Minibinder variants against an archaeal nucleoside triphosphate pyrophosphatase

Target sequence, possibly a single domain of the enzyme: MKKIVLASKSNDRRELFEQSGLFFEVLKTNVSEKKYKEKILDPVLLVKELAKVKANIAKRELVMKKTDAIIIAADTIVELNGEIIGKAKNKKEAFQMLKKLRGKPHNLITGIAITDTNDPRMIVDYDLTTVEFLMLTDEELYDYINTNEWKGRAGSYSIFDRAGLFINKIIGSSSNVVGFPMHKLYEIFKNEFNINLFRMMRV

Starting binder, 78 residues: NNGMTGEEKEANRKDKILDAKLLTIIHSLDIIIIALMAIIRDDSVDDDVKKKARELLAKAEAAHDAAQDLYINSDNAR

Computed backbone of the complex, before any changes:
């Protein structure tokens, strides 16, 4: 069976892949994303390019180690009315981010890059999922922030935990909201690698 | 970009064309770098070939870094 490597530092993605039953390994990738975020204003182009960069870093390492694998990389941003909403540095920033998002829809945009260590191709795609929050009072926002679930997450929330209490609507991929659009993974493996992912998963 | 002058629109168009060309160069160099690493790691390849591949790899990495710097920094004037 072909080895699968998730090139990610994201705990939410690792947990999603674990829960899917997929047999995979994690390779943590370090990418200086700030300059890319300053350079690339188009959200879809940005996440696609960052996903490619992460995949190529992993590919160089695995090729040097003579490890054959299919590499999966991704990058996710939160976008509201053209504004990219990043990760908060502290509770004050988390509050301001959630205040922008409450009571209205926003977009989760994930770029995907998939490549094989023995293949020069890089398969690139993206998914856009719209998430709508309930209207929340300032006090309700503070109550969520005090759970500390906002830390390290674009838009200062994670559906994996308590944010499910105020997500009113999802238009798109529920797995994308968790951290990775798993349906895109299935389609790419089937169409580009001739691999049925159901056969690579635990029963 | 409502209200952009004709000169501003032309400059923006040229920047997008340059960015696309630089990304093509960067991504092509990524492929070349991976191929050279595969040659260097192949135990069946002669040591003289590996030595030249390492020299070419260093040049490709330098070209990649330069192209990436040009791509990233070309928007600092916008």
């Amino acid at each position: 069976m072909k080895k699968i490597v998730l090139a990610s530092k994201s705990n939410d993605r690792r947990e999603l892949f674990e829960q899917s039953g997929l047999f995979f390994e994690v390779l943590k990738t370090n990418v200086s994303e700030k300059k890319y975020k300053e350079k690339i204003l188009d959200p879809v182009l940005l996440v696609k390019e960052l996903a490619k960069v992460k995949a190529n870093i992993a590919k160089r390492e695995l090729v040097m180690k003579k490890t054959d694998a299919i590499i999966i990389a991704a990058d996710t941003i939160v976008e509201l009315n053209g504004e990219i909403i990043g990760k908060a540095k502290n509770k004050k920033e988390a509050f301001q981010m959630l205040k922008k998002l409450r009571g209205k829809p926003h977009n989760l945009i994930t770029g995907i890059a998939i490549t094989d260590t023995n293949d020069p191709r890089m398969i690139v795609d993206y998914d856009l999922t719209t998430v709508e929050f309930l209207m929340l009072t300032d006090e309700e926002l503070y109550d969520y922030i005090n759970t500390n679930e906002w830390k390290g997450r674009a838009g200062s929330y994670s559906i994996f935990d308590r944010a499910g209490l105020f997500i009113n609507k999802i238009i798109g991929s529920s797995s994308n909201v968790v951290g990775f659009p798993m349906h895109k993974l299935y389609e790419i493996f089937k169409n580009e690698f001739n691999i049925n992912l159901f056969r690579m998963m635990r029963v | 970009n409502n209200g952009m002058t004709g000169e501003e629109k032309e400059a923006n168009r040229k920047d997008k064309i340059l960015d696309a060309k630089l990304l093509t160069i960067i991504h092509s160099l990524d492929i070349i770098i991976i191929a050279l690493m595969a040659i260097i790691r192949d135990d069946s390849v002669d040591d003289d070939v590996k030595k030249k591949a390492r020299e070419l790899l260093a040049k490709a990495e330098a070209a990649h870094d330069a192209a990436q710097d040009l791509y990233i920094n070309s928007d600092n004037a916008r």

The site on the target was mostly helical and rich in basic residues. It ran from K35, Y36 and K39, with loop residues I40 and L41 alongside, through E49, K52 and N56, to K59, R60, V63, M64 and loop residue K66. The binder faced it with two helices and their adjoining loops. All structures and shifts in binding described here came from computation, with nothing measured at the bench.

1. The first mutant was I72->L, in binder helix 2, where isoleucine rested against target K35, Y36 and K39. By the model it was more likely to bind than the start, and it became the parent sequence. Leucine lay against K35 and Y36 with no new partner, so the benefit may have come from side-chain shape or from leucine's greater preference for helices.

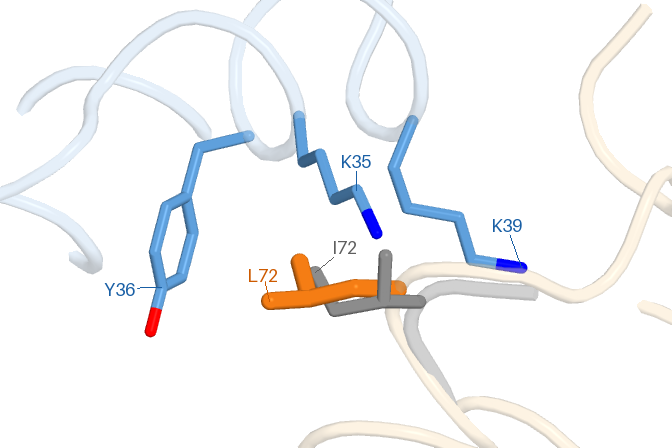
I72->L beside target K35, Y36 and K39, with the old side chain gray, the new one orange and target residues blue. Here and below, any dashes link polar atoms that lie close in one sampled model; the description keeps to bonds found in a majority of the models.

2. D30->F replaced a helix 1 aspartate that hydrogen-bonded to target N56 and formed a salt bridge with R60. The swap was predicted to be very harmful and was dropped. Phenylalanine touched both residues but could supply neither polar interaction, the probable cause. The binder also shifted, and its I33, R41 and S74 lost contacts with target R60, V63 and K39, respectively.

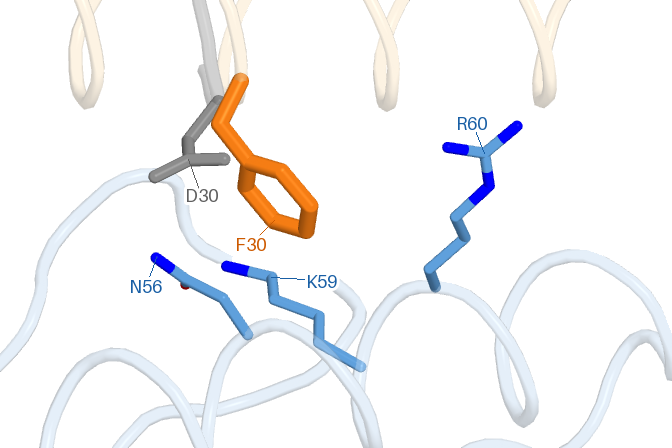
D30->F with target N56, K59 and R60.

3. N73->S + R78->A changed a helix 2 asparagine hydrogen-bonded to target K35 and the terminal arginine, which grazed target L41. Predicted binding hardly moved, and the parent sequence stayed. Neither new residue held a lasting contact, while the backbone of binder S74 gained a hydrogen bond to target K39. The old contacts appeared dispensable.

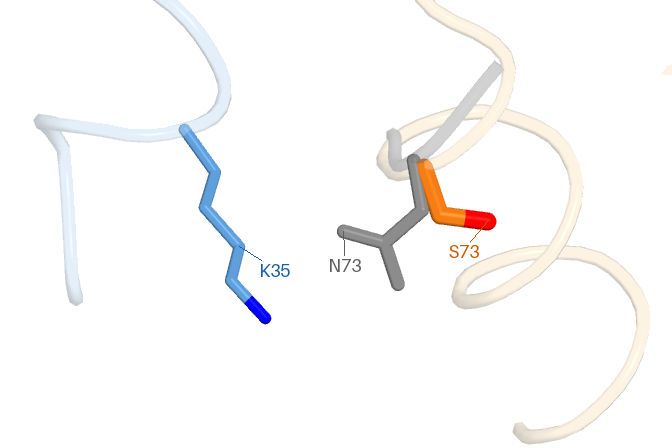
N73->S near target K35.

4. R41->V altered a helix 1 arginine that lay against target V63 and K66, hydrogen-bonding to the V63 backbone and, through its own backbone, to K66. The model rated the swap helpful, and it was carried forward. Valine kept the backbone bond and nestled against M64 and K66. A compact nonpolar group probably suited the methionine and the lysine's hydrocarbon stem, and it took away a positive charge beside K66.

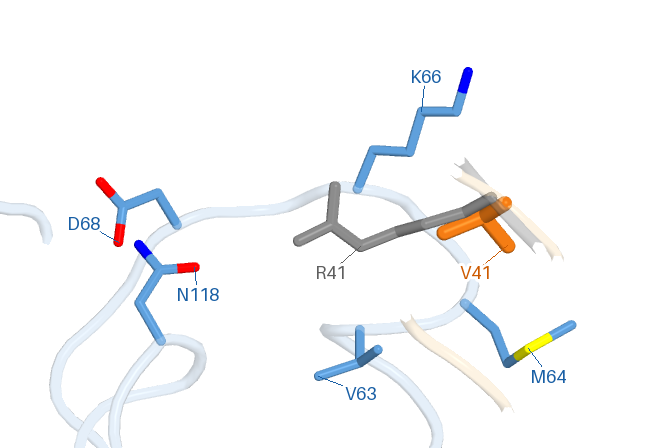
R41->V among target V63, M64, K66, D68 and N118.

5. D43->Q neutralized a binder loop aspartate that paired with target K66. This mutant was computed to be about as likely to bind as the parent sequence and was not kept. Glutamine only brushed K66, suggesting that the salt bridge was worth little, as is common for ion pairs exposed to water.

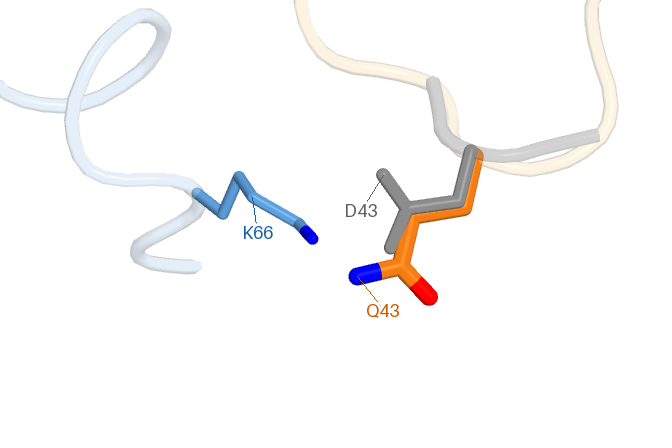
D43->Q next to target K66.

6. In M37->R, the outgoing helix 1 methionine had rested on target R60 and M64. The mutant was far less likely to bind, by the model, and was set aside. Arginine reached the same residues but brought its positive charge close to R60. That repulsion presumably outweighed a new hydrogen bond from binder H64 to R60.

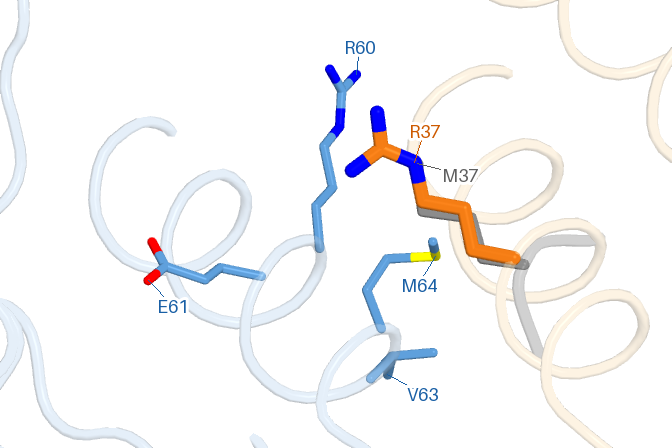
M37->R with target R60, E61, V63 and M64.

7. D15->Q + N76->P changed one residue in helix 1 and one in the binder's C-terminal loop, neither in stable contact with the target. Together they were predicted to be helpful, and both entered the parent sequence. Proline settled against target K39 and L41, while glutamine skimmed K39. A backbone hydrogen bond to K39 passed from binder Y71 to D75. The proline's packing and rigidity offered a plausible explanation, but neither swap was tried alone.

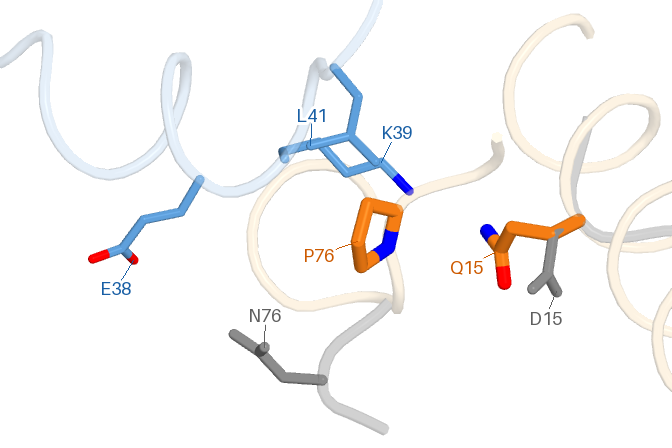
D15->Q + N76->P near target E38, K39 and L41, with the old binder overlaid on the new pose.

8. V41->D put an acid where valine contacted target M64 and K66. The predicted effect was severely harmful, so valine stayed. Aspartate formed a salt bridge with K66 but gave up the M64 contact and the backbone bond, and binder D43 lost its own bridge to K66. New hydrogen bonds from binder H27 to target K52 and from the Y71 backbone to K39 did not compensate. Nonpolar packing seemed to matter more here than charge pairing.

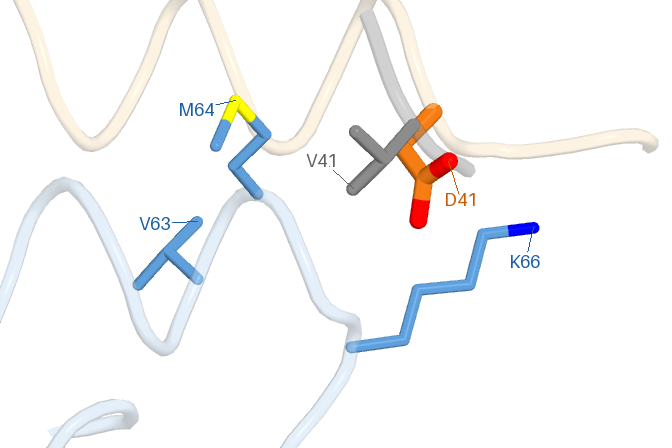
V41->D beside target V63, M64 and K66.

9. L72->D + R78->A replaced the leucine, which in the current parent sequence touched target K35, Y36 and K39, and the arginine at the edge of target L41. The model judged this mutant less likely to bind, and it was discarded. Aspartate retained only K35, and alanine had no lasting partner. Elsewhere some contacts formed, but binder N73 and D75 lost hydrogen bonds to target K35 and K39. Lost leucine packing was the likelier cause, since R78->A had been tolerated in mutant 3.

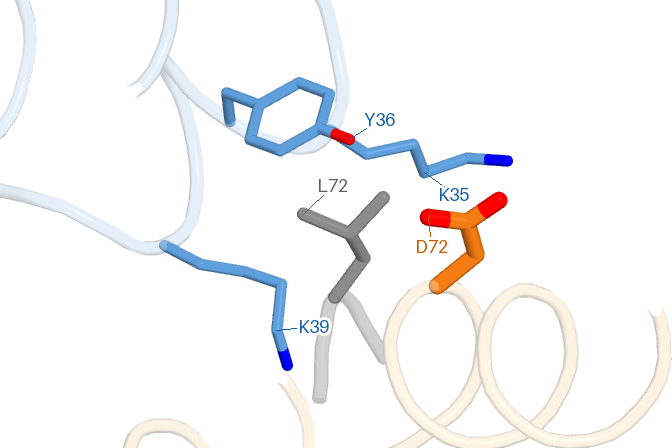
L72->D with target K35, Y36 and K39.

10. H64->E changed a helix 2 histidine in faint contact with target R60. It came out as harmful in the prediction and was not adopted. Glutamate did form a salt bridge with R60, while binder P76 came away from target K39 and the Y71 backbone regained its bond there. These contacts did not clearly explain the decline.

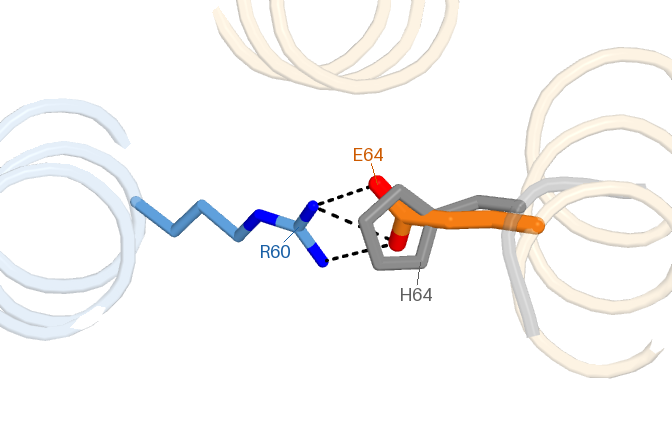
H64->E facing target R60.

11. M37->L + D43->S exchanged the methionine lying on target R60 and M64 and the aspartate paired with target K66. The combination was predicted to be harmless, without benefit, and the parent sequence stood. Leucine covered the same residues as methionine, serine scarcely reached K66, and binder L72 slipped off target K39. Another nonpolar side chain could apparently serve at position 37.

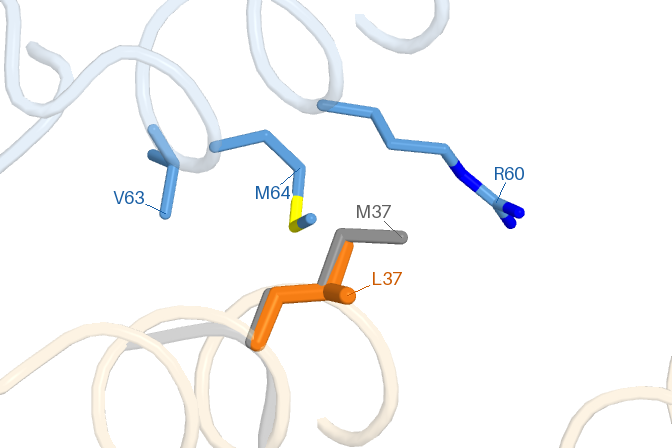
M37->L against target R60, V63 and M64.

12. I33->Q + Y71->F involved a helix 1 isoleucine against target R60 and a helix 2 tyrosine against target K39 and I40. The modelled likelihood of binding was essentially unchanged, and neither swap was retained. Glutamine made only glancing contact with R60. Phenylalanine preserved the tyrosine's packing amid some reshuffling of backbone hydrogen bonds, which suggested that the hydroxyl was unnecessary.

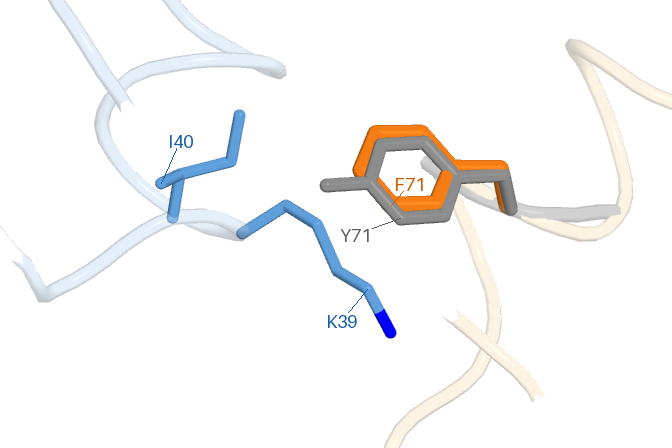
Y71->F beside target K39 and I40.

13. H27->Q + H64->E combined the earlier swap near target R60 with replacement of a helix 1 histidine that hydrogen-bonded to target E49 and leaned on K52. By the model, binding became much less likely, and the mutant was rejected. E64 again bridged to R60, but Q27 held no stable contact. Binder D19 and Y71 lost interactions with target K39, and D30 its packing on N56. Because the drop exceeded that of H64->E alone, losing H27 probably added to the damage.

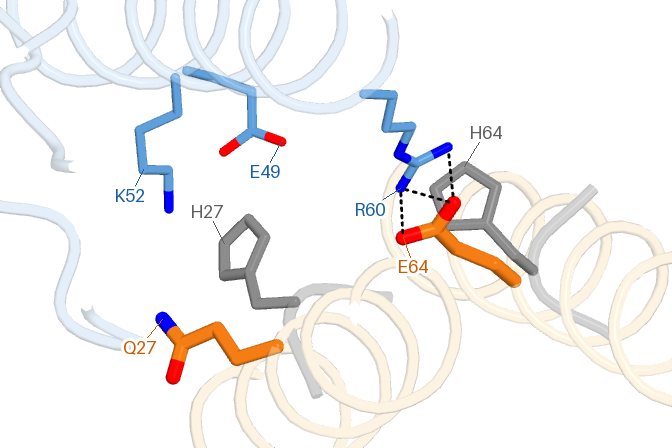
H27->Q + H64->E with target E49, K52 and R60.

14. L72->Y placed an aromatic ring where leucine met target K35, Y36 and K39. The swap was predicted to be harmful, and leucine remained. Tyrosine touched the same residues, but hydrogen bonds from binder Q68, N73 and D75 to that patch disappeared. The larger ring may have kept its neighbors from seating properly.

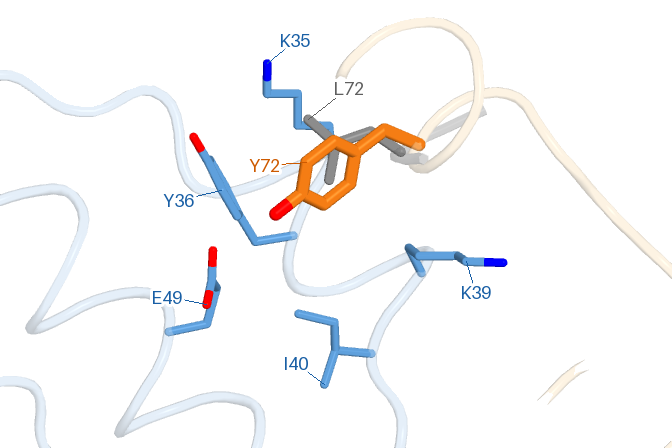
L72->Y among target K35, Y36, K39, I40 and E49.

15. A58->S changed a helix 2 alanine that had no regular partner on the target. The model found it neutral, leaving the parent sequence as it was. Serine likewise stayed clear of the target, the likely reason it mattered so little.

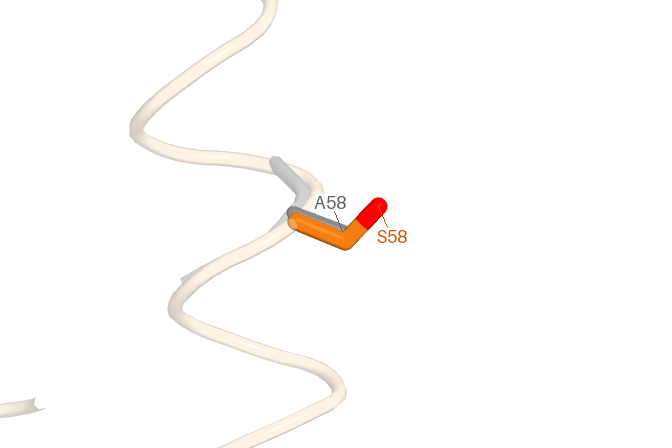
A58->S, with no target residue near enough to be drawn.

16. D69->E lengthened a helix 2 acid that just reached target K35. The mutant was about equally likely to bind in the prediction and was not taken forward. Glutamate formed no persistent contact, so the extra reach apparently offered nothing.

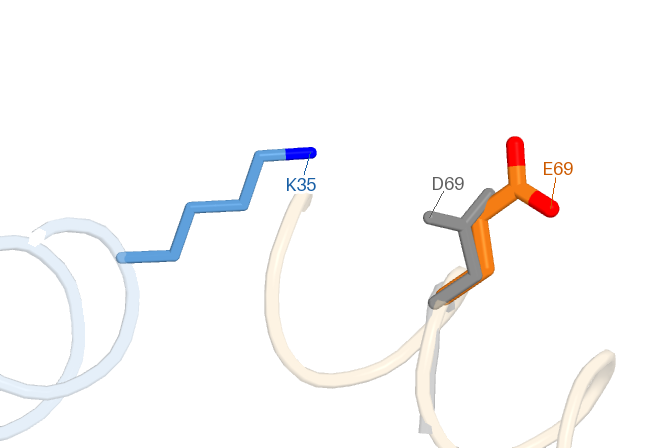
D69->E near target K35.

17. I33->E introduced a negative charge where isoleucine lay along target R60. This was computed to be harmless but no improvement, so isoleucine was kept. Glutamate formed a salt bridge with R60. Taken with the glutamine in mutant 12, this suggested a position with little preference among the nonpolar, polar and acidic residues tried.

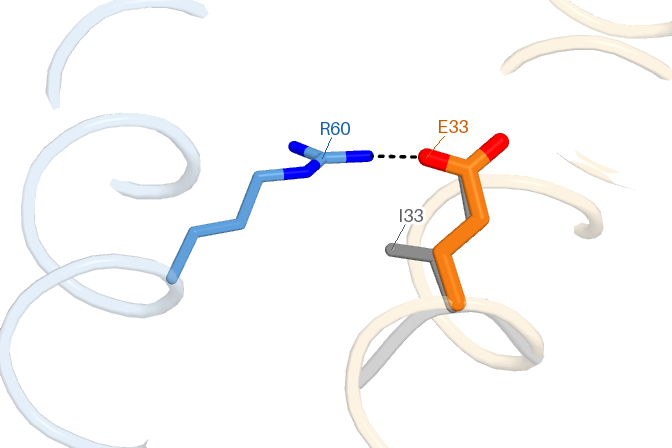
I33->E alongside target R60.

18. Q68->E + D75->S changed a helix 2 glutamine hydrogen-bonded to target Y36 and a loop aspartate whose backbone bonded to target K39. Predicted binding stayed level, and the parent sequence was retained. Both bonds survived, presumably because glutamate can also accept a hydrogen bond and the bond at position 75 did not use the side chain.

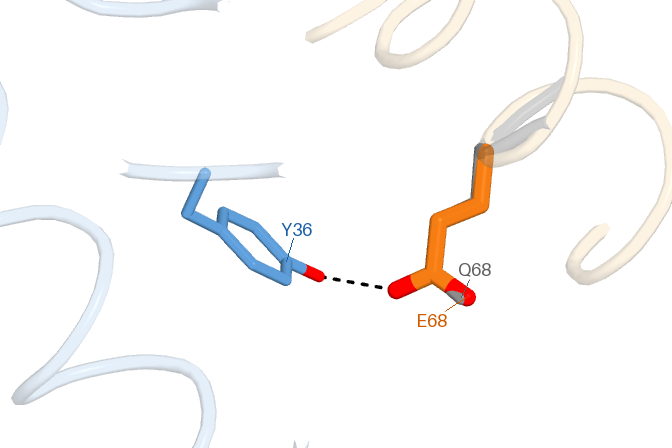
Q68->E next to target Y36.

The best design overall was mutant 7, which differed from the start by D15->Q + R41->V + I72->L + N76->P. By the model it was far more likely to bind than the starting binder, and its interface was predicted with confidence.

Final sequence: NNGMTGEEKEANRKQKILDAKLLTIIHSLDIIIIALMAIIVDDSVDDDVKKKARELLAKAEAAHDAAQDLYLNSDPAR

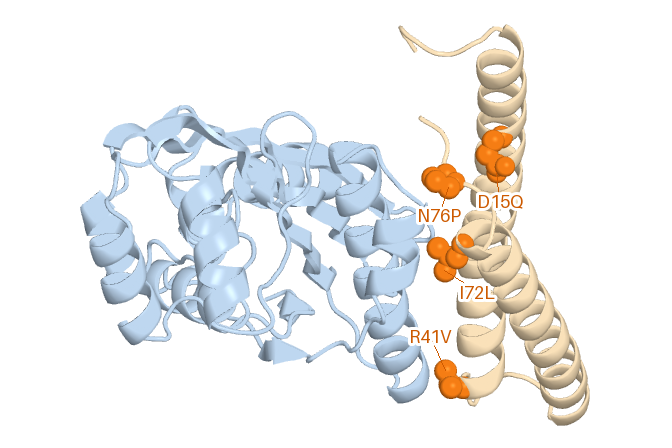
The final complex, with the target pale blue, the binder pale orange and side chains that differ from the start as orange spheres.

For this target, the predictions favored a polar center flanked by nonpolar packing. At the center were binder D30, an acid engaging target N56 and R60, and probably H27, against target E49 and K52. On one flank, they favored methionine or leucine at binder position 37 and valine at 41, lying across target R60, M64 and K66. On the other, they favored leucine at 72 against target K35, Y36 and K39, with tyrosine or phenylalanine accepted at 71. Proline at 76, on target K39 and L41, was favored in company with glutamine at 15. Binder positions 33, 43, 58, 68, 69, 73 and 75 tolerated the swaps tried.

The predictions argued against phenylalanine at binder position 30, a positive charge at 37, either charge at 41, glutamate at 64, and a bulky ring or probably an acid at 72. Although the site was rich in lysine and arginine, new salt bridges from binder positions 33, 41 and 64 brought no predicted gain. The improved designs instead set modestly sized nonpolar side chains against the target's lysines and their hydrophobic neighbors.